Client: My target is a NUDIX domain-containing protein from an uncultured Tenacibaculum species.

Target: MKIVKEYSSGGVIFRKVDNKNKEVLLIRVRKNGFELPKGHIEQGESESQAAIRECKEEVGIINDLVLGDKVGEIAYSFISENKTIQKKVSYYSITFSGVFNYIKPKNTREIIWISERELETIELVNEELRSIIAKCLL

Starting antibody Fv, numbered sequentially along each chain: VH: EVKLVESGGGLVKPGGSLKLSCAASGFTKGYVQLSWIRQTPEKRLEWVATISVFSGKTYYPDSVKGRFTISKDNARNTLYLQMSSLRSGDTALYYCTRHYGSPKKRAVWGQGTTVTVSS VL: DVLMTQTPLSLPVSLGDQASISCRSSQSLVFILGISLLEWYLQKPGQSPKLLIYKASNRQSGVPDRFSGSGSGTDFTLKISRVEAEDLGVYYCFQDTHYPYTFGSGTKLEIK

Where do they meet?

Consultant: Mainly along the target's glutamate-rich stretch from E116 to A134. Heavy-chain Q33 and S52 hydrogen-bond to E120, while heavy-chain F54 rests against R130, S131 and A134. Light-chain F31, I32 and L33 cover target R117, E118, T121, I122 and F34. All structures and outcomes here are computed, not measured.

Client: Consider heavy-chain S52G + P103I with light-chain Y99F. Does predicted binding rise, fall or hold?

Consultant: It falls sharply, and no reliable pose emerges. Glycine lacks the hydroxyl that S52 offers target E120, a plausible cost, but the mutations cannot be separated.

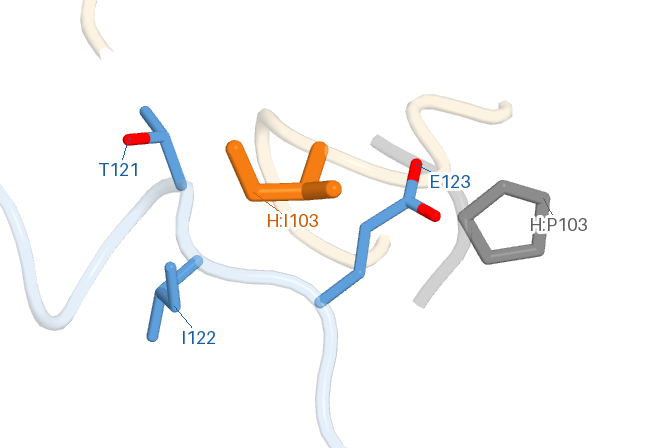
Heavy-chain P103I, overlaid on the earlier pose near target T121, I122 and E123, with old side chain gray, new orange and target blue. Here and below, any dashes link polar atoms that lie close in one sampled model; the text goes by what most predictions agree on, which may be fewer bonds.

Client: How does heavy-chain G30A + F54Y + K57I change binding?

Consultant: It erodes predicted binding severely, leaving the pose uncertain. Isoleucine cannot replace K57's salt bridge to target E116, though the other mutations may contribute.

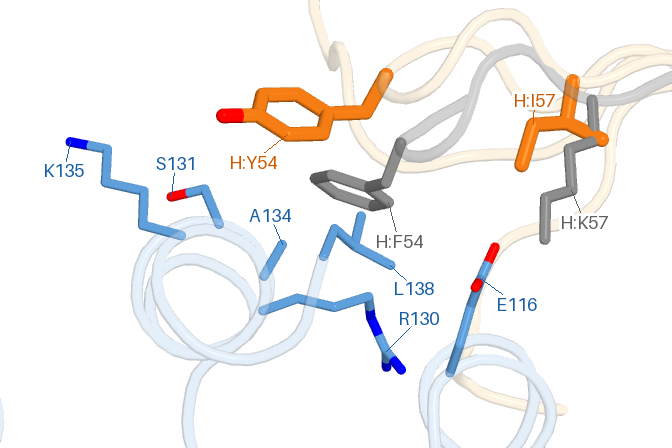
Heavy-chain F54Y + K57I, overlaid on the earlier pose near target E116, R130, S131 and A134.

Client: Does heavy-chain L34Q with light-chain I32L + D96G disrupt association?

Consultant: No, predicted association improves, making this the template for further mutations. Light-chain L32 keeps isoleucine's contacts with target E118 and I122, and G96 gains a backbone hydrogen bond to R117. Heavy-chain Q34 makes no lasting contact; Q33 settles against E120, while S102 loses its hydrogen bonds to L124, E127 and R130. Removing an aspartate may suit this acidic site, but credit is shared.

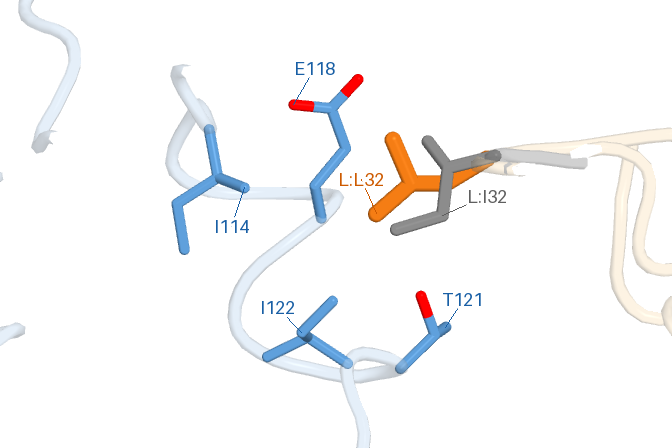
Light-chain I32L beside target E118, T121 and I122.

Client: Is heavy-chain S52R enhancing, neutral or detrimental?

Consultant: Detrimental to predicted affinity. Arginine trades serine's hydrogen bond for a salt bridge with target E120, but approaches the like-charged R117, and heavy-chain K57 stops packing against E116. The larger side chain may crowd this spot.

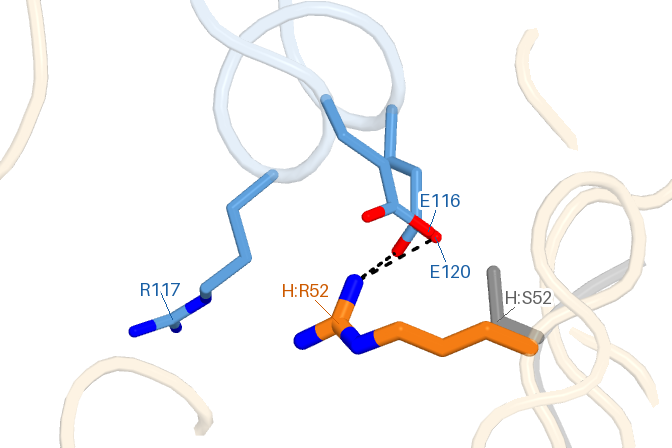
Heavy-chain S52R beside target E116, R117 and E120.

Client: True or false: heavy-chain F54Y + S102E with light-chain L32E costs binding.

Consultant: True, the predicted loss is large. Heavy-chain Y54 keeps phenylalanine's contacts and adds target L119, while E102 only grazes E123, E127 and R130. Light-chain E32 loses I122 and sits against E118. Repulsion between acids is a likely contributor.

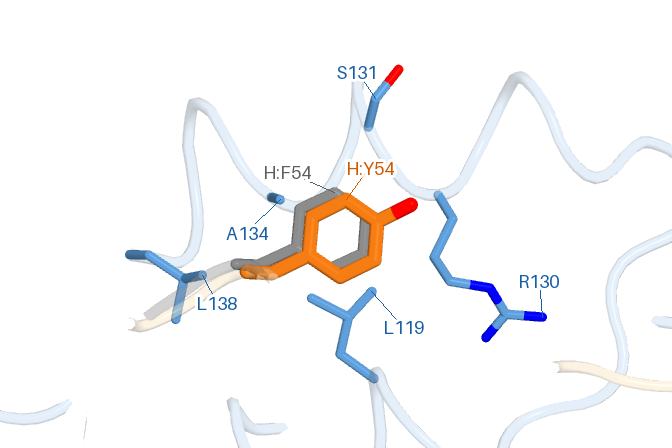
Heavy-chain F54Y beside target L119, R130, S131 and A134.

Client: Does heavy-chain G101Y with light-chain Y54N raise, lower or preserve binding?

Consultant: It lowers predicted binding greatly. Heavy-chain Y101 leans on target E127 and R130, which glycine only brushes, while light-chain framework position 54 loses its faint contact with E123. The loop may need glycine's flexibility, but either mutation could be responsible.

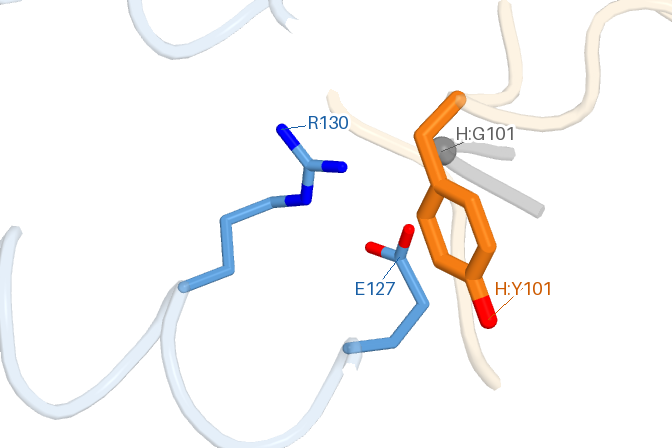
Heavy-chain G101Y beside target E127 and R130.

Client: What does light-chain L33I do?

Consultant: It weakens modelled binding dramatically. Leucine nestles against target F34, whereas isoleucine loses that contact and merely skims E110 and I112. Both are hydrophobic, so shape probably matters: isoleucine branches closer to the backbone.

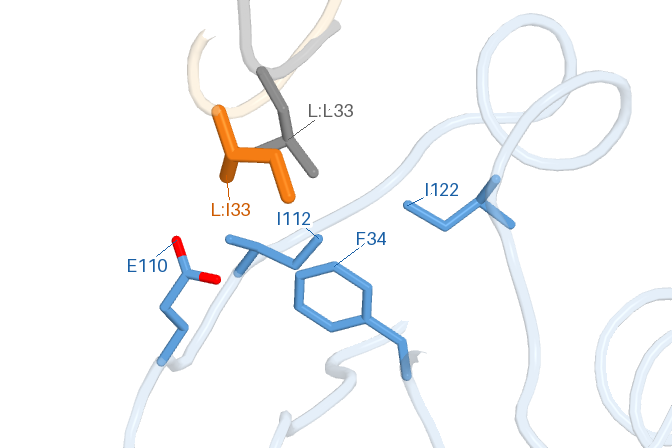
Light-chain L33I near target F34, E110 and I112.

Client: Does heavy-chain S52K with light-chain L33Y disrupt association?

Consultant: Yes, severely in the prediction, with no dependable pose. Bulkier residues replace both the serine bonding to target E120 and the leucine against F34; either might fit poorly.

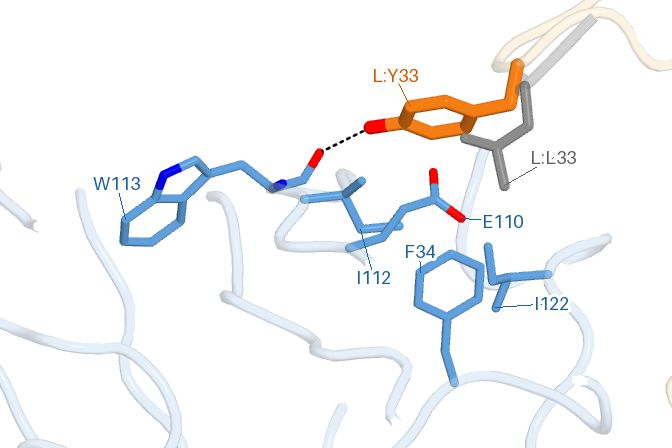
Light-chain L33Y near target F34, E110 and I112.

Client: How would you classify heavy-chain H99R with light-chain F31H?

Consultant: Enhancing for predicted affinity, so both enter the template. Light-chain H31 keeps contact with target R117, gives up E118, and hydrogen-bonds to T121, which phenylalanine's ring cannot do. Heavy-chain F54 also reaches L119. Heavy-chain position 99 has no persistent contact before or after, though added positive charge might help. Neither mutation is isolated.

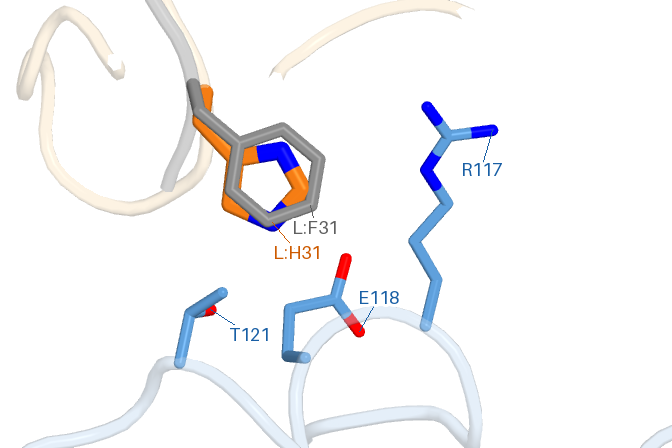
Light-chain F31H beside target R117, E118 and T121.

Client: True or false: heavy-chain S55E + Y59L sacrifices binding.

Consultant: True, predicted binding drops steeply and the pose is unresolved. In the template, S55 hydrogen-bonds to target E116 and touches L138, while Y59 just brushes E116. A glutamate at 55 could repel that acid.

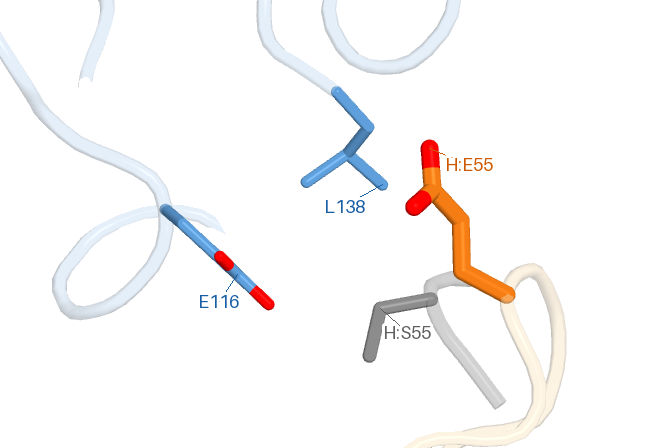
Heavy-chain S55E, overlaid on the earlier pose near target E116 and L138.

Client: Consider heavy-chain S52A + V53I. Which way does binding go?

Consultant: Far down, by prediction. Alanine loses the hydrogen bond to target E120, and I53 loses valine's slight contact there. Heavy-chain S55 gains packing against E116, but light-chain K55 loses a hydrogen bond to T121's backbone. Smallness alone may not suffice at 52, although V53I clouds that inference.

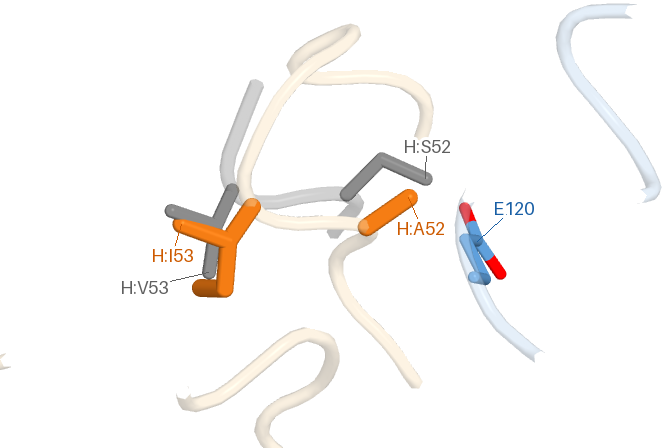
Heavy-chain S52A + V53I beside target E120.

Client: Briefly, how does heavy-chain G30F affect binding?

Consultant: It boosts predicted binding and joins the template. Glycine makes no stable contact, whereas phenylalanine lies against target E127 and E128, probably covering their nonpolar stems. That apparently outweighs heavy-chain V32 losing contact with R130.

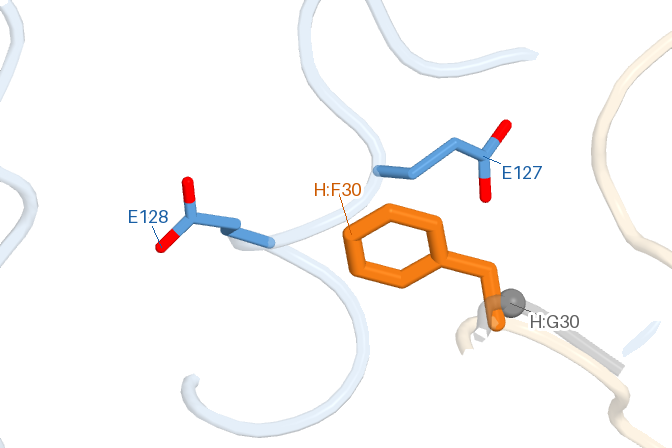
Heavy-chain G30F beside target E127 and E128.

Client: Is association disrupted by heavy-chain F30N + V32K + S102K?

Consultant: Yes, the predicted damage is large, with no trustworthy pose. The ring against target E127 and E128 goes, and lysines replace the valine against E120 and the serine near E127. Positive charge apparently does not guarantee a fit here.

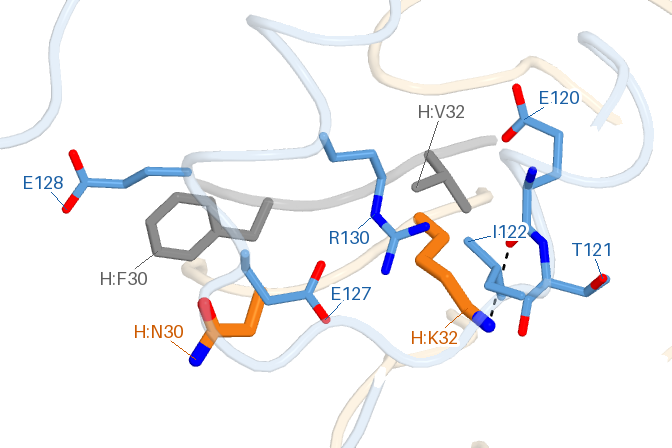
Heavy-chain V32K + F30N near target E120, E127 and E128.

Client: Is heavy-chain F54T + S55Y enhancing, neutral or detrimental?

Consultant: Strongly detrimental in the model, which finds no convincing pose. Threonine probably cannot span target L119, R130, S131 and A134 as F54 does, and tyrosine may be too large for serine's place by E116.

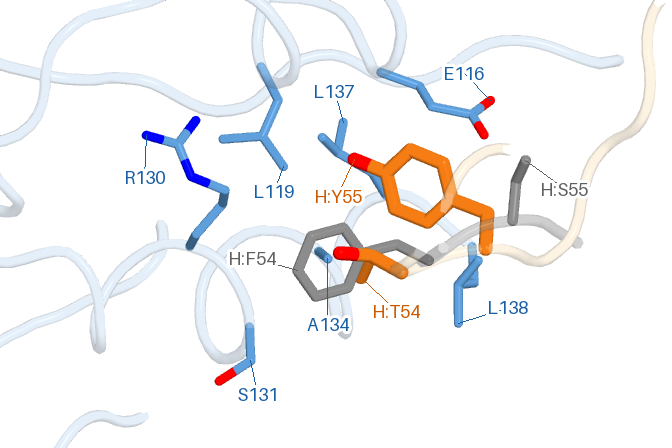
Heavy-chain S55Y + F54T near target E116, L119, R130 and A134.

Client: True or false: heavy-chain V32R + F54S + S102D costs binding.

Consultant: True, the expected loss is severe and the pose indeterminate. The ring at 54 disappears, a long arginine replaces valine beside target E120, and an acid replaces serine near E127. Any could contribute.

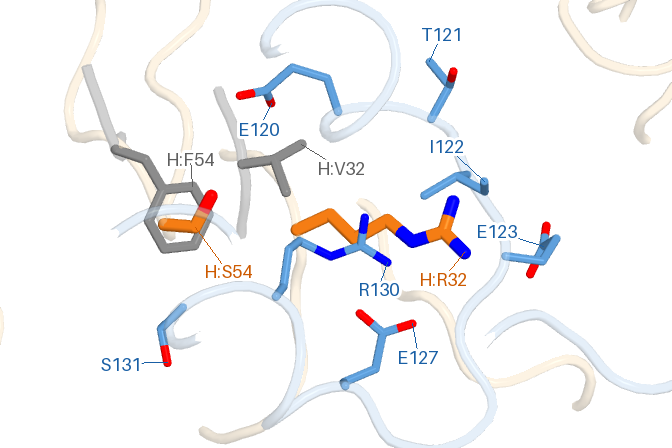
Heavy-chain F54S + V32R near target E120, R130 and S131.

Client: Does light-chain V30E raise, lower or preserve binding?

Consultant: It roughly preserves predicted binding, and the template stays unchanged. Neither residue makes sustained target contact, which probably explains why this acid is tolerated.

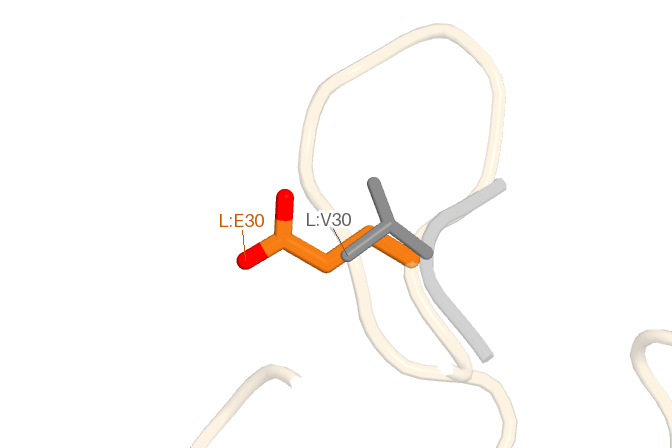
Light-chain V30E, with no target residue close enough to draw.

Client: What does heavy-chain S52R do on the current template?

Consultant: It again erodes predicted binding. Replacing serine's hydrogen bond to target E120, arginine forms salt bridges with E116 and E120 and bonds to E116's backbone. Heavy-chain S102 gains packing against E127, but K57 again loses its packing against E116. With no close approach to R117 this time, displacing K57 is the more consistent explanation.

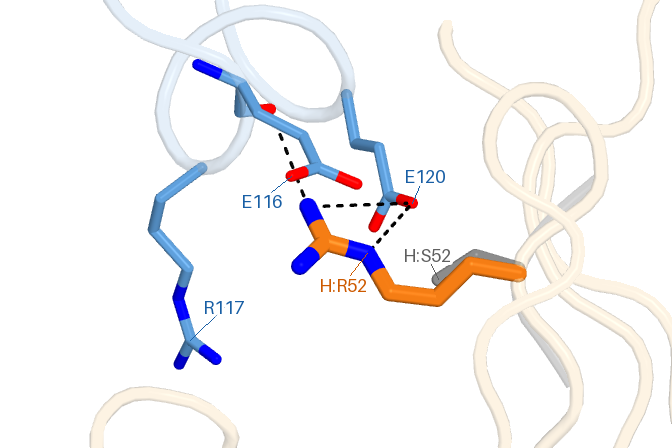
Heavy-chain S52R near target E116, R117 and E120.

Client: Which design comes out best?

Consultant: The one with heavy-chain G30F + L34Q + H99R and light-chain F31H + I32L + D96G. It is predicted to bind far better than the start, with moderate confidence in the interface.

Its sequence: VH: EVKLVESGGGLVKPGGSLKLSCAASGFTKFYVQQSWIRQTPEKRLEWVATISVFSGKTYYPDSVKGRFTISKDNARNTLYLQMSSLRSGDTALYYCTRRYGSPKKRAVWGQGTTVTVSS VL: DVLMTQTPLSLPVSLGDQASISCRSSQSLVHLLGISLLEWYLQKPGQSPKLLIYKASNRQSGVPDRFSGSGSGTDFTLKISRVEAEDLGVYYCFQGTHYPYTFGSGTKLEIK

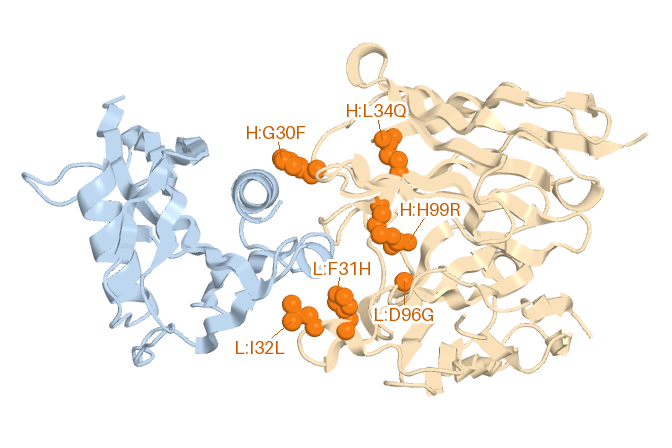
The whole final complex, target pale blue and binder pale orange, with side chains that differ from the start as orange spheres.

Client: So what does this target want from a binder?

Consultant: The predictions favor hydrogen-bond donors at its central acids: heavy-chain Q33 and S52 at E120, and S55 at E116. Salt bridges flank them, from heavy-chain K57 to E116 and from heavy-chain R106 and light-chain K55 to E123.

They also favor aromatic rings at heavy-chain 30, against E127 and E128, and 54, against the patch around A134. On the light chain, they favor leucine at 33 against F34, an uncharged residue at 32 beside E118, and a polar ring at 31 for T121.

Avoid arginine at heavy-chain 52 and isoleucine at light-chain 33, each unfavorable alone. Less certainly, since the evidence comes from combined mutations, avoid other replacements for heavy-chain S52, small residues at heavy-chain 54, long basic ones at heavy-chain 32, and new acids facing the target's glutamates.